User: My target is the GTP pyrophosphokinase YwaC from Eubacteriales: MKRKKVKSIKQLGNTGTQLEKEVAAMEEAMKQHNIEENCQKLIDGLMPQIKDMERTLYGTYHRNIIEYSTSRIKTPESIVEKLHRKNREVSLNKAIETLRDLAGIRIICSFQDDVYRVAGAIKKLPGYELVKEKNYITKPKSSGYRSIHLILRPTKTTSNIKCIEVQVRSAAMNYWAILEHQLCYKNEKKRAERIRKELKECAIDIAKIDKKMLKLRKEIEKI

My starting nanobody is: EVQLVESGGGLVQPGGSLRLSCTTSTSLLRFKTLGWYRQAPGKQRELVASIDLLGGTKYADSMKGRFTISRDNARNTVFLEMNNLTTEDTAVYYCNAYEADRFWPGQNYWGQGTQVTVSS

Predicted starting complex, target first:
């Protein structure tokens, strides 16, 4: 699949020419050090195990636990933006040293208990060790974002890219994340704080609905 | 494993109309934007029209007023109505879905394309 760049550099402030140079340098450095290839190797090592897990969970619970999974490799633009947001040197070496999400997988589950079920299974996968877990379901981001983020490292690697991030979300959590992103494009300056507050309130309401639907499913399964 | 399947292409006379359909293997609500692109032989793929989750549309300047994009969330289908076609509209038309949020940078999915040929 061929990716088209549609990101506006003007959203990054009035240093657009410097930013363009930083992105070009990052892109060149990533080519020289085979970063995309090494990220893809991490994805290719883990995705088949996730597909096997999906099949095993279906056999155990007799329903789809995982709705779908997908993967991505961080673009040079996204890397530069994250380094700036974190007030870090904009270089490939700093990215490799400090960013653990250059390769990513996202798993979308049906219900909130399925999120914990899948996250638990991922932590038990042979050939990987858990580097870090962030539970944004119990401690949501200030925006209202809910998810579980797992940082995994293969126990054997010769690659300069040592970590892969796995995000596990319910369908409801994922829908909110998409809407929040869409609505931010329509945000005017004087509406910004009100819109963010209302989106956060929506996230809380959606989390309540997510739990209620889970409760109903469990009641139906007892019949 | 998002799959996009286009249909509705074919041969049409200048001044004619066609309706393209694109059916997805997953809910349209998953995507930030859905769109149609086209590519004539030897040319770059170009945007024709896009529609966002809230129903907002964008059109390339040369298609404005002649083409209409719409979506049917219940049937997981996005449409392109093409009117007043000219030979310059001859191309392979591709369905596109774009998935992104603040914690998942953008990802594109493409269909295999459907041929539209405008000739007398």
């Amino acid at each position: 699949m061929k990716r088209k760049k549609v990101k506006s550099i003007k959203q990054l402030g009035n240093t657009g020419t410097q930013l363009e140079k930083e992105v070009a340098a990052m892109e060149e450095a990533m080519k020289q050090h085979n970063i995309e290839e090494n990220c893809q190797k991490l994805i290719d090592g883990l995705m088949p195990q996730i597909k096997d897990m999906e099949r095993t969970l279906y056999g155990t619970y007799h329903r789809n636990i995982i709705e779908y999974s997908t993967s991505r490799i961080k673009t040079p633009e996204s890397i530069v933006e994250k380094l700036h947001r974190k007030n870090r040197e904009v270089s490939l070496n700093k990215a490799i040293e400090t960013l653990r999400d250059l390769a990513g997988i996202r798993i979308i589950c049906s219900f909130q208990d399925d999120v914990y079920r899948v996250a638990g299974a991922i932590k038990k996968l042979p050939g990987y060790e858990l580097v870090k877990e962030k539970n944004y379901i119990t401690k949501p981001k200030s925006s209202g974002y809910r998810s579980i983020h797992l940082i995994l490292r293969p126990t054997k690697t010769t690659s300069n890219i040592k970590c892969i991030e796995v995000q596990v979300r319910s369908a409801a959590m994922n829908y909110w994340a998409i809407l929040e992103h869409q609505l931010c494009y329509k945000n005017e300056k004087k509406r910004a704080e009100r819109i963010r507050k209302e989106l956060k309130e929506c996230a809380i309401d959606i989390a309540k609905i997510d739990k209620k639907m889970l409760k109903l499913r469990k009641e139906i399964e007892k019949i | 494993e998002v799959q996009l399947v286009e249909s509705g292409g074919g041969l049409v006379q200048p001044g004619g109309s066609l309706r393209l359909s694109c059916t997805t293997s997953t809910s349209l609500l998953r995507f930030k934007t859905l769109g149609w692109y086209r590519q004539a032989p030897g040319k770059q793929r170009e945007l024709v029209a896009s529609i966002d989750l809230l129903g907002g549309t964008k059109y390339a300047d040369s298609m404005k007023g002649r083409f209409t994009i719409s979506r049917d969330n219940a049937r997981n289908t996005v449409f392109l109505e093409m009117n007043n076609l000219t030979t310059e509209d001859t191309a392979v038309y591709y369905c596109n879905a774009y998935e992104a949020d603040r914690f998942w940078p953008g990802q594109n999915y493409w269909g295999q394309g459907t041929q539209v040929t405008v000739s007398s």

Where do they meet?

Reply: The site spans target strands carrying Y68, R72, R106 and R169, a loop with K141 and Y145, and a helix around Q182. All structures and binding effects here are computed predictions, not laboratory measurements. Numbering is sequential along each chain, and swaps are always in the binder.

User: Binder L53 touches target L179, and binder F103 lies against target K141 and Y145. True or false: L53Y with F103I weakens binding.

Reply: True, predicted binding falls sharply. No reliable pose emerges, so contacts cannot explain why.

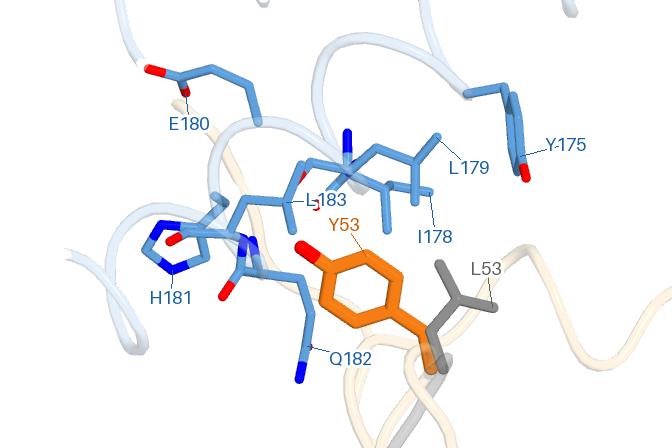
L53Y overlaid on the earlier pose near target L179 and Q182, with the old side chain gray, the new orange and target residues blue. Here and below, any dashes link polar atoms that lie close in one sampled model; a bond that most other predictions lack is treated as absent in the text.

User: Binder Y109 hydrogen-bonds to target T70. Should Y109H with L53R be avoided?

Reply: Yes, predicted binding drops steeply, and the placement is uncertain. Arginine may suit the greasy target L179 poorly.

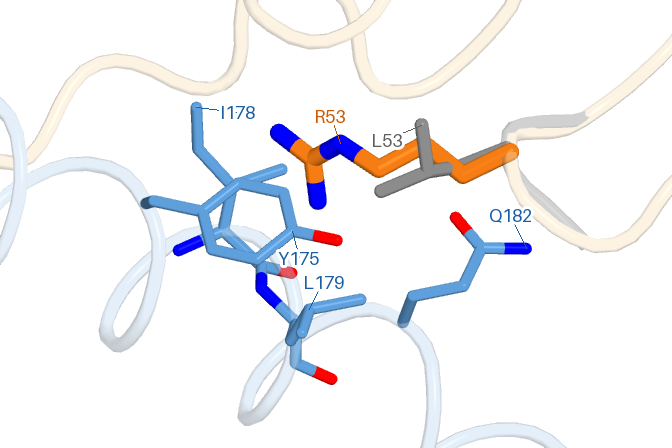
L53R overlaid on the earlier pose near target Y175, I178 and L179.

User: Binder P105 rests on target R72 and S78. Would P105V with L53F be a step backward?

Reply: Yes, a large one in the prediction, with no dependable pose. Every round so far enlarges binder L53, hinting at limited room.

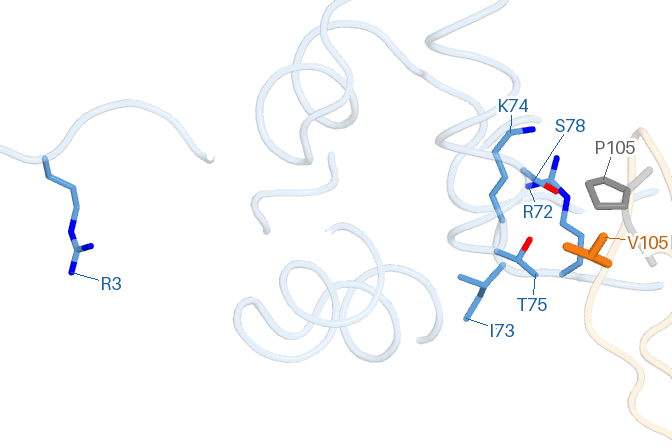
P105V near target R72 and S78.

User: Binder D52 hydrogen-bonds to target Q182, and binder L54 touches target Q182 and L183. Good or bad: D52I, L54F and F103D?

Reply: Very bad, as modelled. The pose is unresolved, though losing both a polar partner and an aromatic ring could be costly.

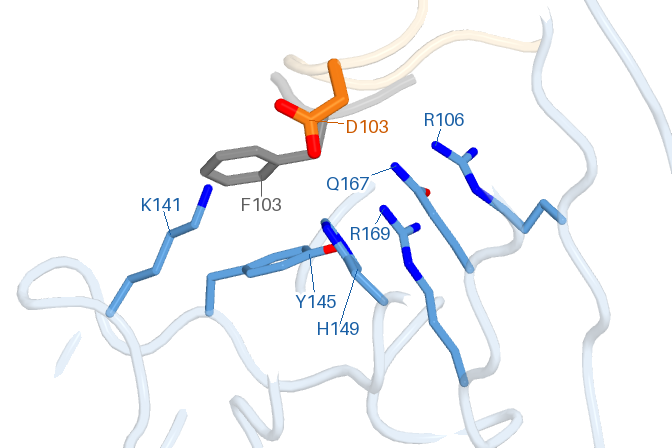
F103D near target K141, Y145 and Q167.

User: Binder A100 grazes target I178 and H181. Does A100Y with F103L make a better binder?

Reply: No, a much worse one is predicted, without a trustworthy pose. Tyrosine may crowd the helix, or leucine may poorly replace the ring.

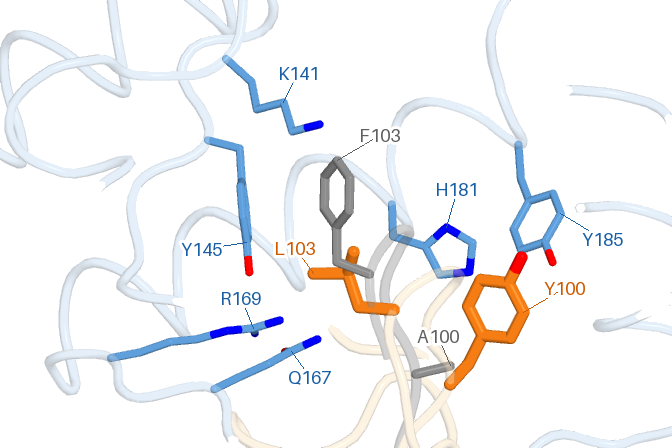
F103L and A100Y overlaid on the earlier pose near target Y145 and H181.

User: True or false: F103Y with P105S, at the contacts with target Y145 and R72, weakens binding.

Reply: False, predicted binding improves, and this becomes the reference, the design later swaps build on. Binder Y103 keeps the ring packing and backbone hydrogen bond to target Q167, adding a hydrogen bond to target S143. Binder S105 hydrogen-bonds to target R72. Either new hydroxyl could explain the gain.

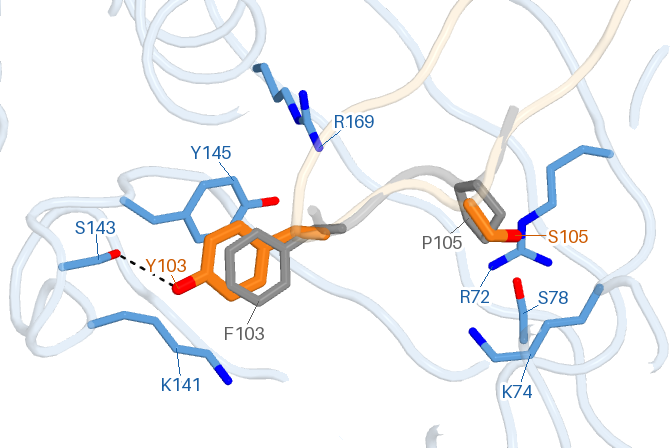
F103Y and P105S near target R72, S143 and Y145.

User: Should L53Y with Y109L, at the contacts with target L179 and T70, be avoided?

Reply: Yes, predicted binding drops. Binder Y53 moves onto target Q182, which binder D52 and L54 release, and binder L109 loses the bond to target T70. The bulkier residue at 53 may displace its neighbors.

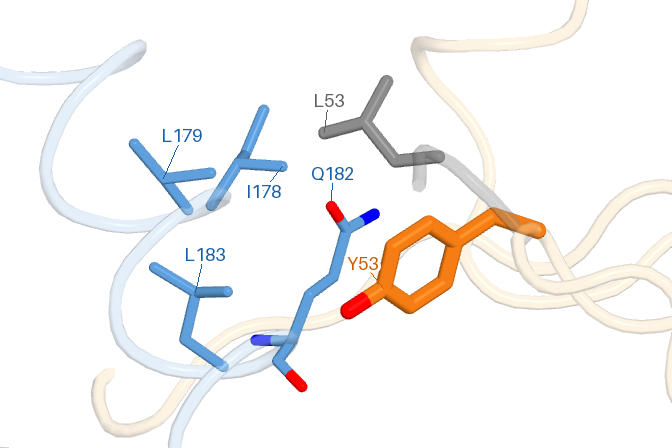
L53Y near target L179 and Q182.

User: Binder R30 touches target Y68, while binder Y103 and S105 hold their new hydrogen bonds. Would R30S, Y103A and S105T be a step backward?

Reply: Yes, modelled binding worsens greatly. No clear pose remains; stripping two large side chains probably removes too much packing.

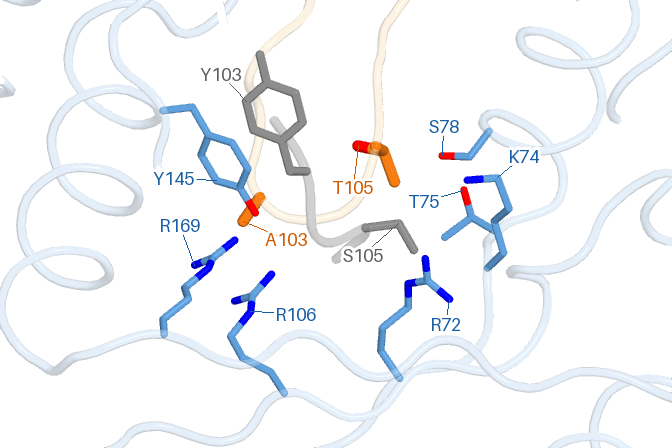
Y103A and S105T near target R72 and Y145.

User: Binder A100 now brushes only target H181. Good or bad: A100G, Y103S and S105P?

Reply: Bad, in the prediction. Binder S103 hydrogen-bonds to target Q167 but leaves the target loop, and proline gives up the bond to target R72. Those losses may outweigh new packing by binder L53 and L54.

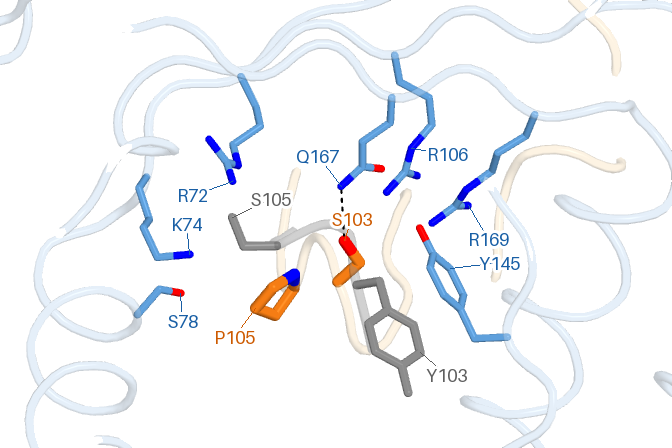
Y103S and S105P near target R72, Y145 and Q167.

User: In the reference, binder D52 forms a salt bridge with target K186, and binder D101 with target R106 and R169. Does D52Q with D101Q improve the binder?

Reply: No, it is predicted to be worse. The pose shifts, binder Q52 has no stable partner, and binder Q101 only hydrogen-bonds to target R106. Neutral amides probably cannot replace the charge pairs.

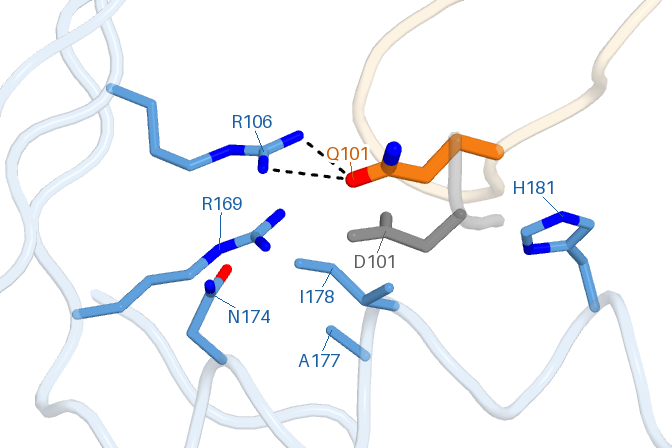
D101Q near target R106 and R169.

User: Binder L54 touches target Q182, and binder D101 also sits against target A177 and H181. True or false: L54Y with D101E weakens binding.

Reply: True, it is expected to bind less well. Binder Y54 reaches target Y185 in a shifted pose. Binder E101 keeps both salt bridges but loses the helix packing, suggesting that fit matters alongside charge.

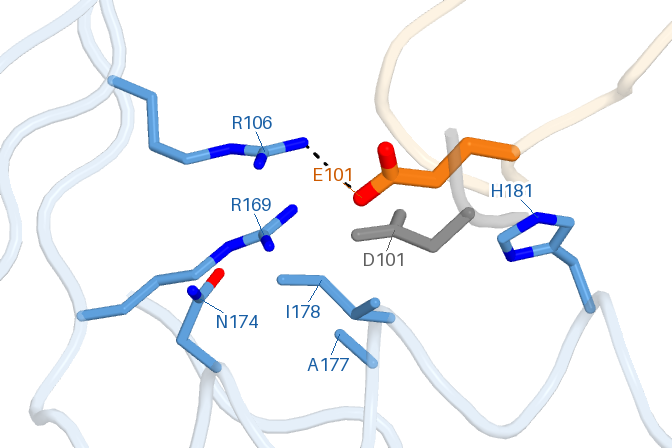
D101E near target R106, R169 and H181.

User: Binder R30 lies on target Y68, close to the likewise positive target R106. Should R30W with A100G be avoided?

Reply: No, the pair boosts predicted binding and joins the reference. Binder W30 spreads across target E67, Y68, I108 and A171, while binder G100 just skims target H181. Broader packing and relief of repulsion are plausible causes, though neither swap is tested alone.

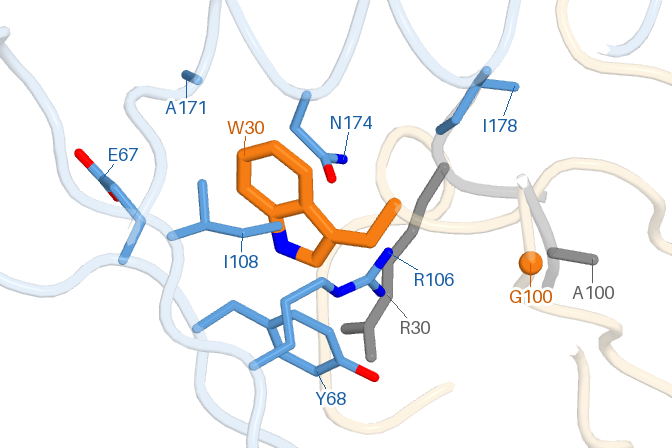
R30W and A100G near target Y68, I108 and I178.

User: Binder T26 now touches target Y68, and binder Y103 still bonds to target S143. Would T26I with Y103F be a step backward?

Reply: Yes, predicted binding worsens. Both positions keep their packing, but the bond to target S143 disappears, and binder W30 leaves target E67 and I108. This supports a role for the hydroxyl without isolating it.

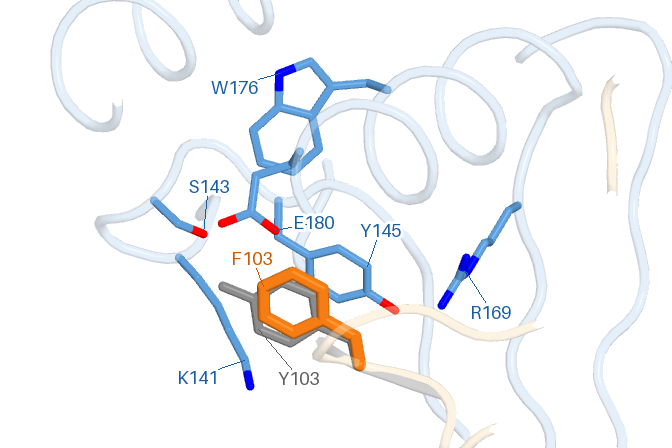
Y103F near target K141, S143 and Y145.

User: Binder W104 nestles against target T70 to R72 and G104 to R106, binder S105 bonds to target R72, and binder L29 grazes target I178. Good or bad: L29Y, W104F and S105G?

Reply: Very bad, by prediction. Binder F104 still reaches the strands, but glycine loses serine's hydrogen bond, and binder Y29 merely brushes target Q182. The pose moves, pulling binder V2 and T26 off target Y68, which may contribute.

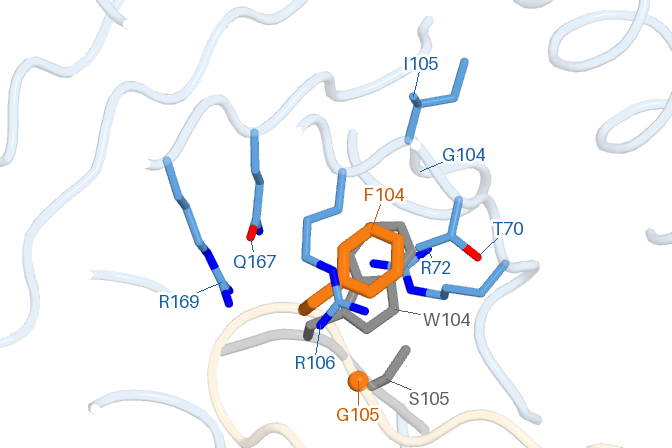
W104F and S105G near target T70, R72 and R106.

User: Binder F31 skims target Y68, and binder L53 now rests on target Y175, I178 and L179. Does F31L with L53F make a better binder?

Reply: No, a far worse one, as modelled. The binder shifts, its F53 landing on target Q182 and L183 and its L31 making a backbone hydrogen bond to target Q182. Again, a ring seems too large for leucine's patch.

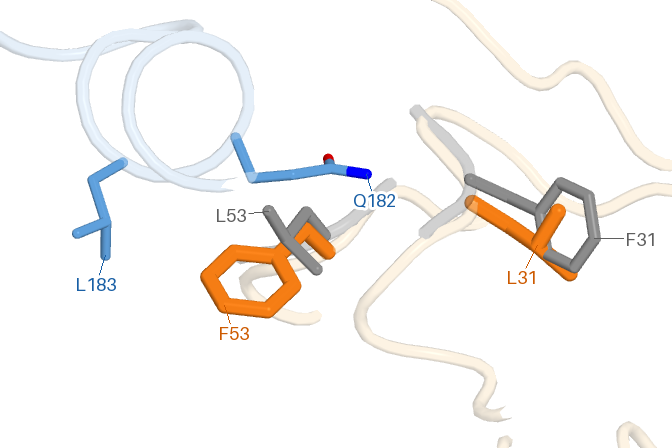
L53F and F31L near target Q182 and L183, with the old binder overlaid on the new pose.

User: Binder R102 pairs with target E180 but lies near the positive target R196. True or false: R102Y with L53V weakens binding.

Reply: False, predicted binding is about equal, so the reference stays. Binder V53 retains target Y175 and I178, and binder Y102 lies against target E180, H181 and C184. New packing and less repulsion may offset the lost salt bridge.

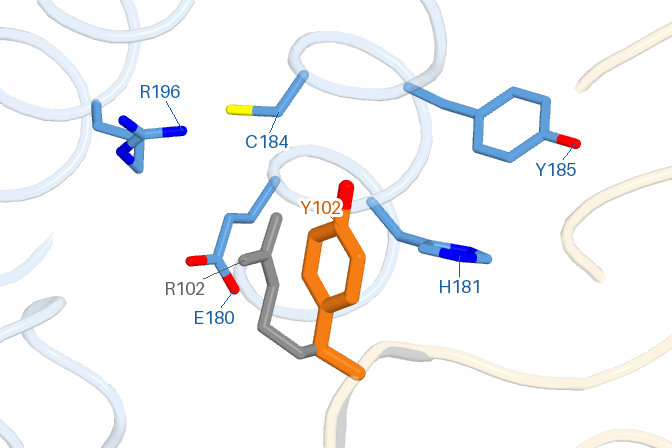
R102Y near target E180, H181 and C184.

User: Binder G55 and Y98 have no lasting target contact, while binder Y109 bonds to target T70. Should G55S, Y98M and Y109L be avoided?

Reply: No, they raise predicted binding and are kept. Binder S55 and M98 still lack stable partners, and binder L109 only grazes target Y68. Binder F31 settles onto that ring, while binder K32 loses helix packing. These contacts do not clearly explain the gain.

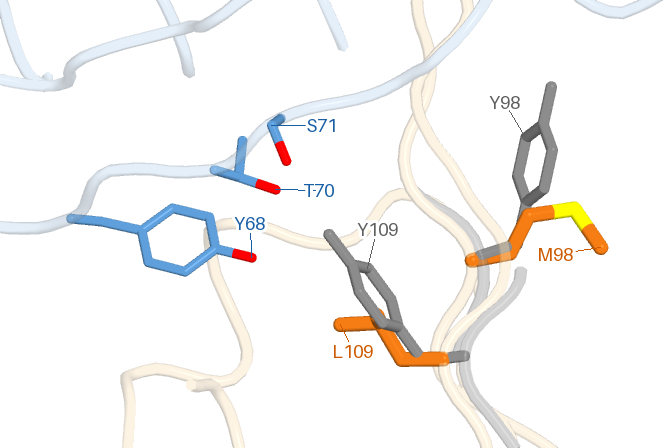
Y109L and Y98M near target Y68 and T70.

User: Which design is best overall?

Reply: The one carrying R30W, G55S, Y98M, A100G, F103Y, P105S and Y109L, predicted to bind far better than the start, with a confidently modelled interface: EVQLVESGGGLVQPGGSLRLSCTTSTSLLWFKTLGWYRQAPGKQRELVASIDLLSGTKYADSMKGRFTISRDNARNTVFLEMNNLTTEDTAVYYCNAMEGDRYWSGQNLWGQGTQVTVSS

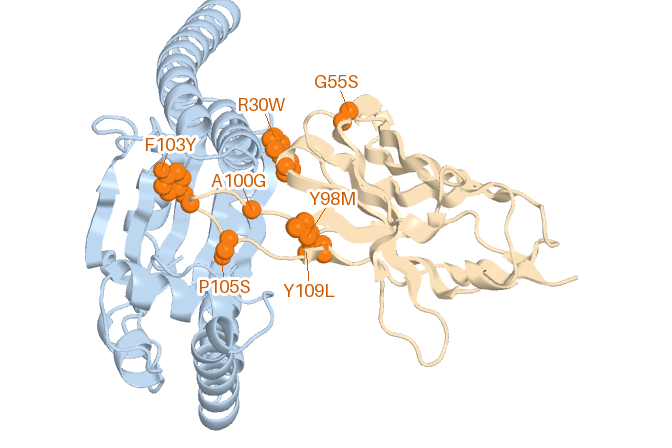
The final complex, with the target pale blue, the binder pale orange and changed side chains as orange spheres.

User: What does this target want from a binder?

Reply: The predictions favor aromatic anchors: binder W30 on target Y68 and I108, binder W104 across the strands, and binder Y103 against the loop, its hydroxyl reaching target S143. They also favor aspartates at binder 52 and 101 facing target K186 and R169, binder E99 facing target R106, and binder S105 bonding to target R72.

Binder 53 appears to need a modest aliphatic side chain and 100 a tiny one, while 102 tolerates tyrosine. Designs that enlarge 53, remove the ring at 103 or neutralize those aspartates fare worse in the predictions. Since the swaps come in groups, each single-position preference remains an inference.